Minibinder design against a Sphingomonadaceae HEPN domain protein

The target is a HEPN domain-containing protein from Sphingomonadaceae, possibly one domain of a longer chain. Its site is a mostly helical surface, where a patch of alanine, valine, leucine and proline is bordered by polar and charged side chains.

Target sequence: MREQSRNDEDLGVRYLQMALQHGRAARVLLDGNQIEAPFWHCVGHALELSLKALLERQGYDEMDLMHLVNHHLHRAEQYYRARSPDSKLISDEASQLVRELSCYHARLDFRYPCLFPVVSLPEPAGAERVLDVHLTTLADHFGGLTRDRS

Starting design, a 63-residue minibinder with three helices: SLSPEQLEELLPLVLEMARDKAEAEGTEASEAIAEFIEAVYRNSDRMSDEAIQAVVFAYLLLN

Structure prediction before any mutation:
């Protein structure tokens, strides 16, 4: 009951919960050796939602997130680092994954302006591992913030 | 293609995802998608694994 009410009041937690759902879906697809577009969309969307969760904590509201980020992973990270330049919540490995997937993820969500097969995607199991560590790090961080509520 | 066991894990997860997206966005379109996925879930015993996988993959690509 209390968790339901607090989740309704905490957009950042809701974004992270949705990111975790996509991470779980990506793991099922990886385990099933289904490493085609649906897998990469899950990875990209999990990263996007996790970055939106971080931005919400910095004071960006839902309209800001829609208009400023709009599925651009690299841009979302840039906005986050502008207000938190010393933060360690986004690891070097997660930042590299964001850069590697940014053009791919944006193409899937908007249109086909720069889609081409020469874009090198990282190794799928490695990407899922980096994502899982990243989401676990954020879940621990948000769990502490969630638990601080009296 | 995914095994029946993996589809049994993934379909309810996709339903959870669709419901959460509908709650977060509150749009008529997102609610209609969640209702569609729920209908697939309720009728999955009358659908082939291939049809279920096609629905799940379409959802993940488009949402």

All structures and outcomes here are computed, and none has been measured in a laboratory.

At the start, Leu10, Leu13 and Met17 on binder helix 1 lie along the target helix running from Gln21 to Val28. Phe57, Leu60 and Leu61 on binder helix 3 cover the neighboring area around target Pro38. Every substitution is in the binder, and each design is made from and compared with the reference, meaning the best design so far.

The first design combines L2Q and A24W and comes out about level in the prediction. Glutamine in the binder's N-terminal loop meets target Gln34, as leucine does. On helix 1, tryptophan rests against target Leu11 and Arg14, where alanine only grazes Arg14 and Met18, while binder Phe57 loses target Gln34. Neither substitution is kept.

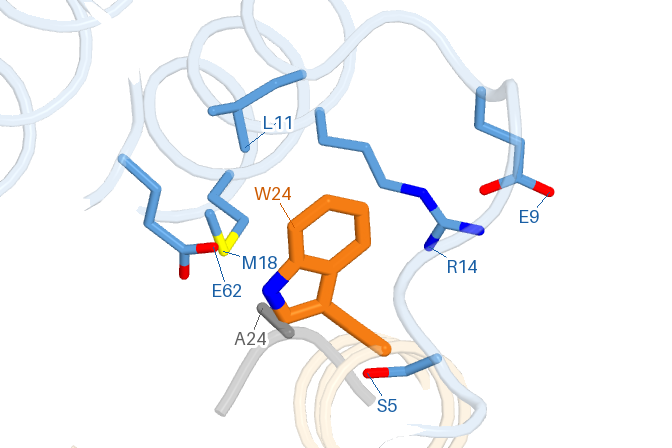
A24W, with the old side chain gray, the new one orange, and target residues including Leu11, Arg14 and Met18 blue. Throughout, dashed lines are the polar contacts of just the one model drawn; some don't hold up in repeat predictions, and the text doesn't count them.

With Q53K and F57Y, both on helix 3, computed binding goes down sharply. In the reference, binder Gln53 skims target Gln34, and binder Phe57 sits against target Leu29, Gln34 and Pro38. The variant has no reliable placement. A tyrosine hydroxyl may suit that largely nonpolar spot poorly, but the lysine could also be responsible.

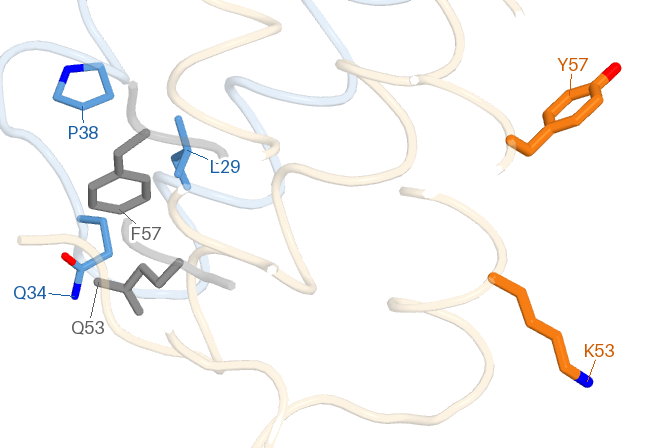
F57Y and Q53K overlaid on the reference pose, with target Leu29, Gln34 and Pro38.

P12E with R46K comes out far ahead in the prediction. Neither position, on helices 1 and 2 respectively, touches the target steadily before or after. Binder Leu10 gains a contact with target Leu29, but the contacts do not explain so large a gain or show which substitution matters. Both are carried into the new reference.

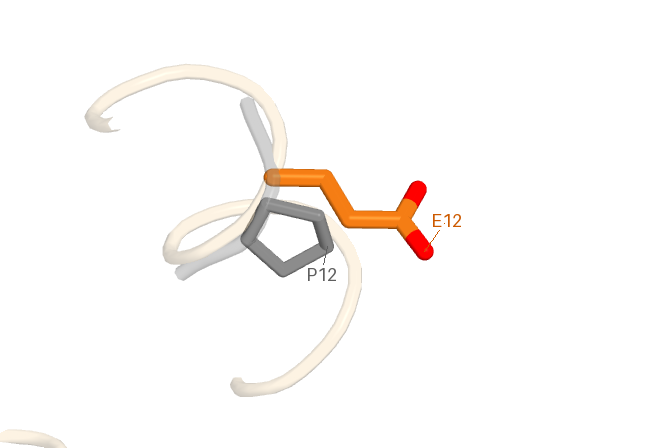
P12E, with no target residue near enough to be drawn.

M17P falls far behind in the prediction. The reference methionine lies against target Gln21 and His22, while the proline variant cannot be placed with any certainty. Proline lacks both the long side chain and a backbone amide hydrogen, so it probably disrupts helix 1 as well as removing packing.

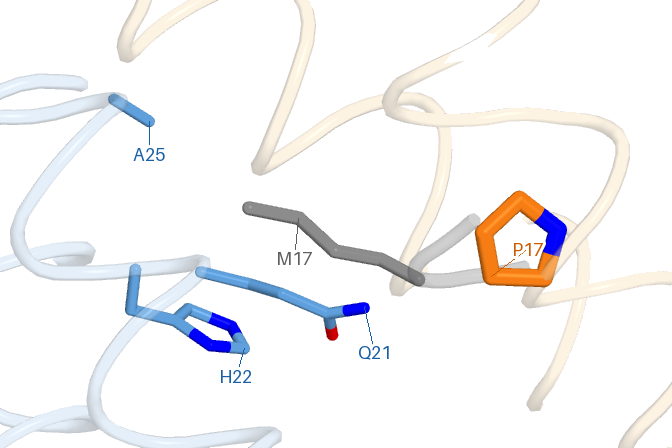
M17P overlaid on the reference pose, with target Gln21, His22 and Ala25.

Pairing Q6H with M17R sends computed binding far down. Binder Gln6 normally meets target Val28, and binder Met17 meets target Gln21 and His22, but no dependable complex emerges here. Partly burying an arginine's charge could be costly, although its effect cannot be separated from that of the histidine.

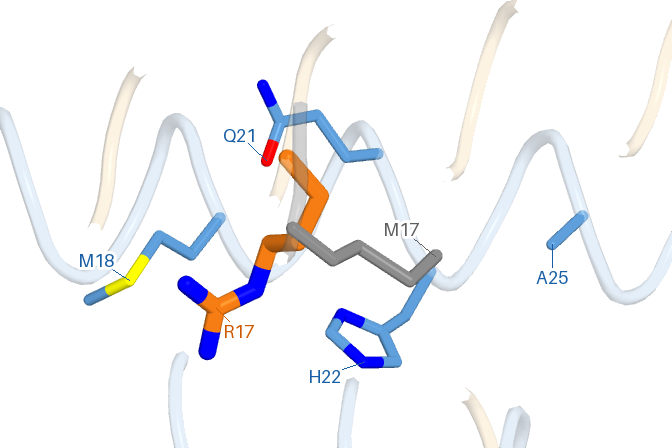
M17R beside target Met18, Gln21, His22 and Ala25.

The design with S1L and L13M comes out far behind in the prediction. Binder Ser1 shares a backbone-to-backbone hydrogen bond with target Gly32, whereas leucine there only brushes target Gln34. Methionine at 13 still meets target Arg24 and Ala25, and binder Glu16 gains packing against target Gln21. The lost bond or methionine's greater flexibility might explain the drop.

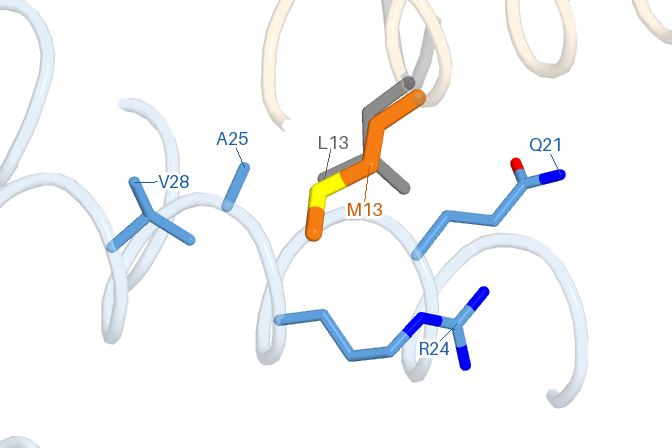
L13M beside target Gln21, Arg24, Ala25 and Val28.

L13F alone lowers computed binding greatly. Leucine touches target Arg24 and Ala25, but phenylalanine keeps only Ala25, and binder Met17 loses target Gln21. The ring is probably too bulky to let the two helices sit closely together.

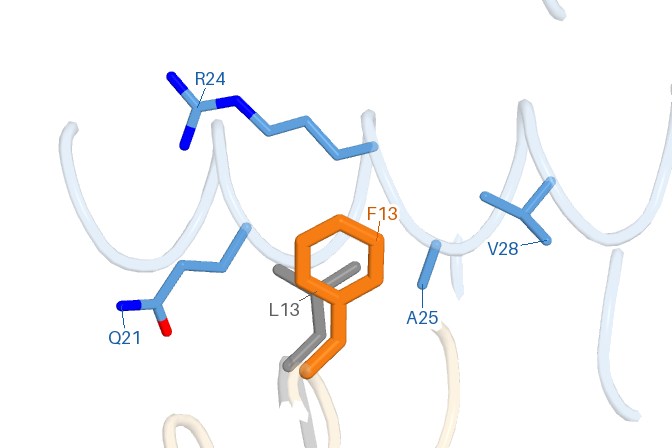
L13F with target Gln21, Arg24, Ala25 and Val28.

With L10I, the design lands far behind in the prediction. Binder Leu10 nestles among target Ala25, Val28 and Leu29, and the isoleucine version finds no convincing position on the target. The two side chains are equal in size and similarly hydrophobic, which suggests that shape matters here: isoleucine branches next to the backbone and may fill the space differently.

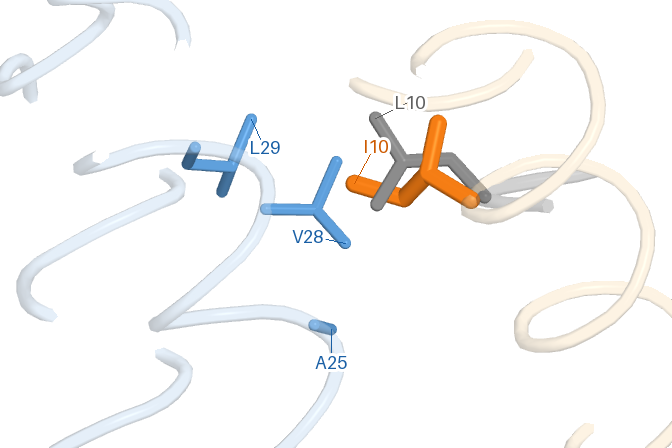
L10I facing target Ala25, Val28 and Leu29.

Computed binding goes down with L61Y. At the end of helix 3, leucine covers target Ala37 and Pro38. Tyrosine keeps Ala37, reaches target His41 and Arg111, and forms a hydrogen bond to Arg111, but gives up Pro38. The new interactions apparently do not make up for leucine's nonpolar fit.

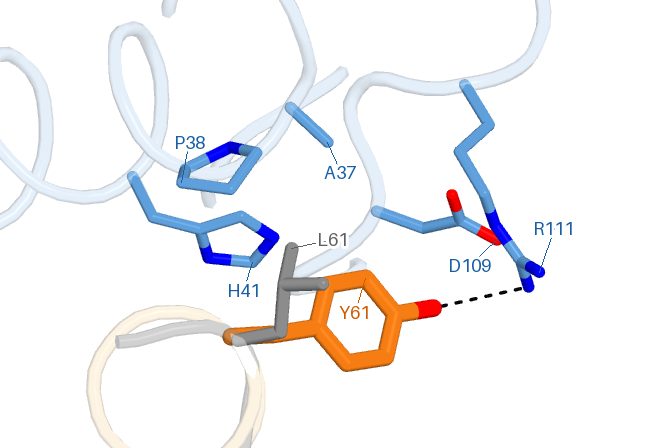
L61Y with target Ala37, Pro38, His41 and Arg111.

L61K also comes out behind in the prediction. Lysine trades target Ala37 and Pro38 for target His41, and binder Glu16 loses a hydrogen bond to target Gln21. Its charged tip plausibly favors solvent over the small nonpolar patch.

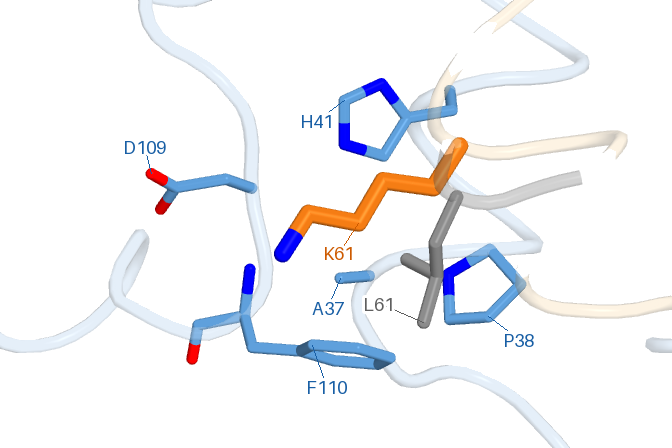
L61K near target Ala37, Pro38, His41 and Phe110.

L61N leaves computed binding about unchanged and is not kept. Asparagine loses target Ala37 but stays against Pro38. Elsewhere, binder Asp20 gains target Met18, and binder Asn63 gains a backbone hydrogen bond to target His41. A polar residue is therefore tolerated at 61, perhaps because this compact one keeps the Pro38 contact that tyrosine and lysine lose.

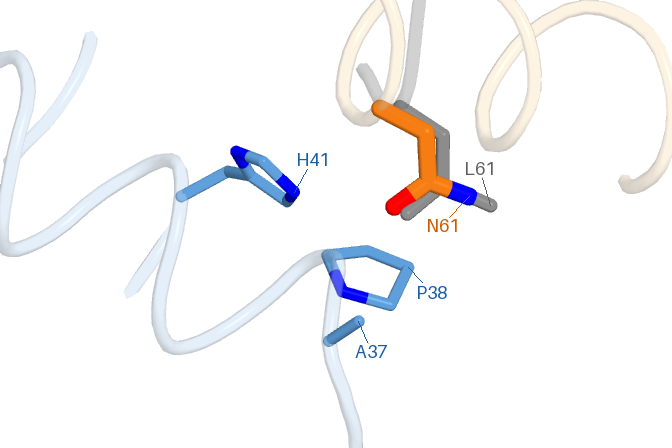
L61N beside target Ala37, Pro38 and His41.

Q6H together with L13Y puts the design far behind in the prediction. The original residues meet target Val28 and target Arg24 and Ala25, respectively, while the variant's placement is too uncertain to interpret. Tyrosine may crowd the interface as phenylalanine seems to, but the histidine may contribute too.

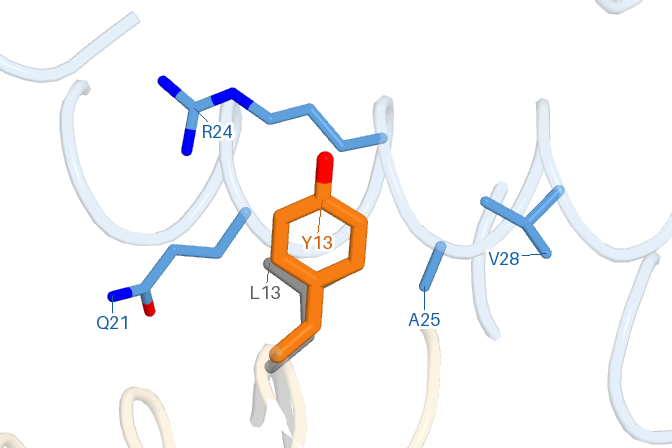
L13Y with target Gln21, Arg24, Ala25 and Val28.

L2E brings a steep fall in computed binding. Binder Leu2 leans on target Gln34, and with glutamate no settled arrangement is found. Glutamine is tolerated here, at least alongside A24W, so the negative charge is a likelier cause than polarity alone.

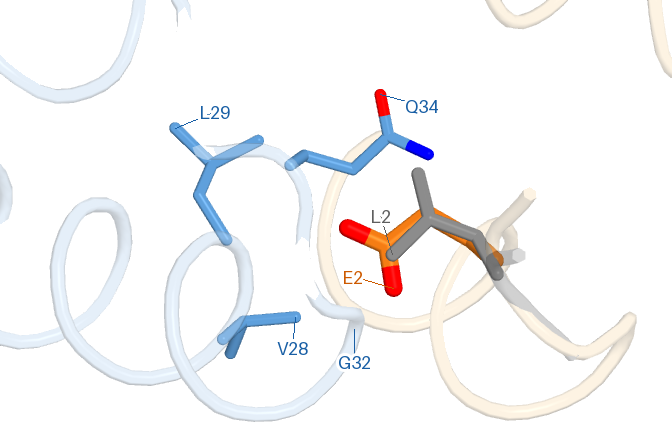
L2E near target Val28, Leu29, Gly32 and Gln34.

L13I comes out ahead in the prediction and joins P12E and R46K in the reference. Isoleucine meets target Arg24 and Ala25 just as leucine does, and binder Phe57 loses target Gln34, so the contacts do not account for the gain. Its compact, branched shape may fit this close approach better than leucine, a flexible methionine or an aromatic ring.

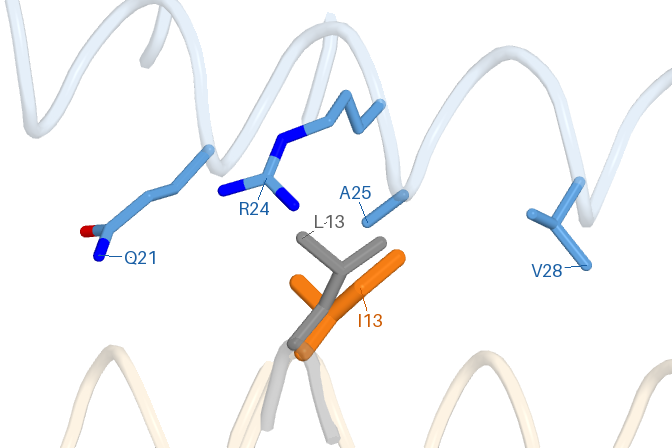
L13I facing target Gln21, Arg24, Ala25 and Val28.

Computed binding drops a long way with L10A. Where leucine spans target Ala25, Val28 and Leu29, alanine scarcely reaches Val28, and binder Gln6 loses its own contact with that valine. A methyl group seems too small to cover the patch. Together with L10I, this suggests that both leucine's reach and its shape matter.

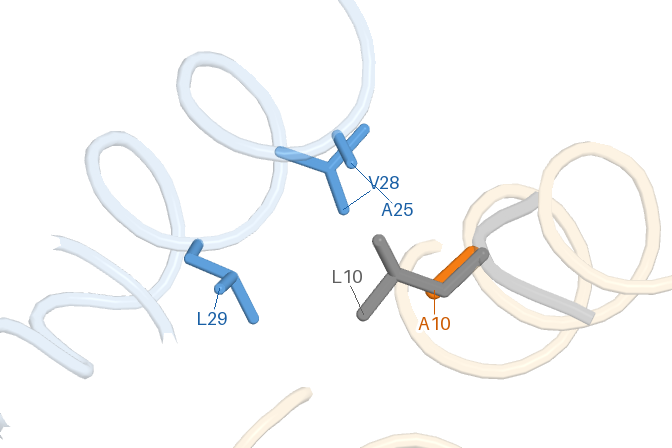
L10A opposite target Ala25, Val28 and Leu29.

S44R ends up roughly even with the reference in the prediction and is not carried forward. Neither serine nor arginine at this helix 2 position has a lasting contact with the target, which fits the lack of change.

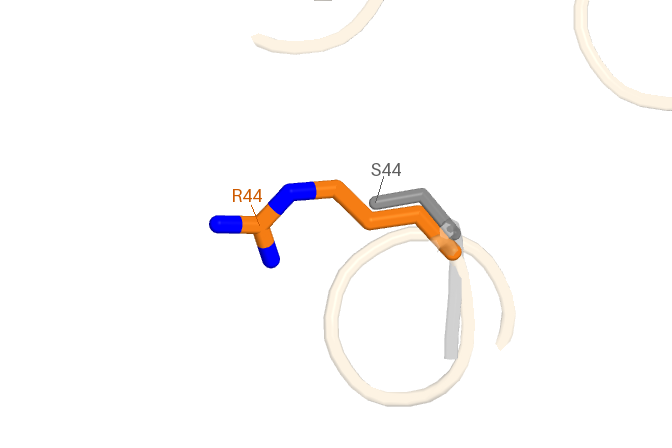
S44R, with no target residue close enough to show.

I13L with A29E comes out behind in the prediction. The restored leucine keeps target Arg24 and Ala25, and binder position 29 on helix 2 makes no regular contact as either residue. The result agrees with the earlier preference for isoleucine, though a cost from the glutamate cannot be excluded.

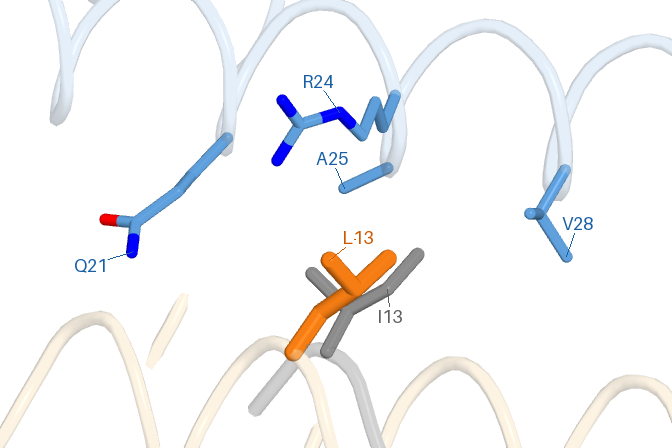
I13L beside target Gln21, Arg24, Ala25 and Val28.

With N63Q, computed binding goes up, and the substitution is kept. The binder's C-terminal asparagine has a backbone hydrogen bond to target His45, whereas glutamine makes only glancing contact with target His22, His41 and His45. These contacts offer no clear reason for the improvement.

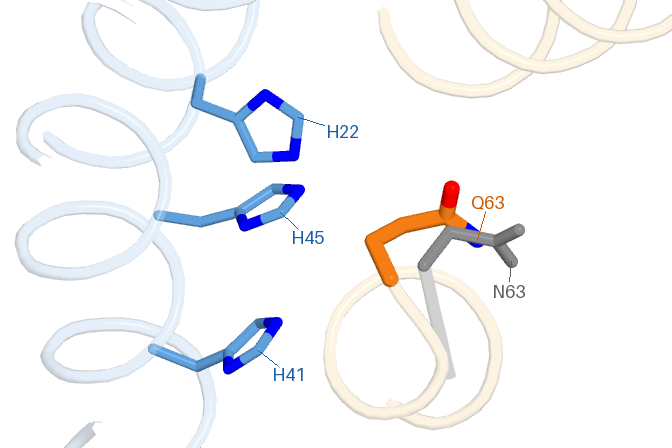
N63Q near target His22, His41 and His45.

The best design overall carries P12E, L13I, R46K and N63Q. It comes out far ahead of the starting design in the prediction, and its interface is modelled with confidence.

Final sequence: SLSPEQLEELLEIVLEMARDKAEAEGTEASEAIAEFIEAVYRNSDKMSDEAIQAVVFAYLLLQ

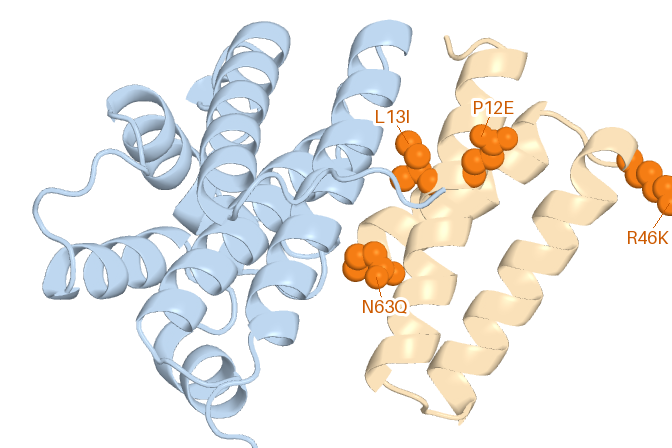
The final complex, with the target pale blue, the binder pale orange and side chains that differ from the start as orange spheres.

The predictions favor a binder that lays closely fitting nonpolar side chains along the target helix from Gln21 to Leu29. Binder position 10 does best as leucine, covering target Ala25, Val28 and Leu29, with isoleucine and alanine both far behind. Position 13 favors isoleucine over leucine against target Arg24 and Ala25; phenylalanine does poorly, as do the paired substitutions that include methionine or tyrosine. Position 17 favors methionine against target Gln21 and His22, with proline to be avoided and arginine suspect. Polar contacts line this strip in the final model, where binder Glu16 and Asp20 form hydrogen bonds to target Gln21 and Glu16 makes a salt bridge with target Arg24, though neither binder residue is tested by substitution.

On helix 3, the favored design has Phe57 against target Leu29 and Pro38, and Leu60 against target Cys42 with a backbone hydrogen bond to target His41. Binder position 61 does best with a side chain that stays on target Pro38, such as leucine or asparagine, rather than tyrosine or lysine. At the binder's ends, the predictions favor an uncharged residue at 2, beside target Gln34, and glutamine over asparagine at 63. They also favor keeping binder Glu12 and Lys46 together, although neither has a steady contact with the target.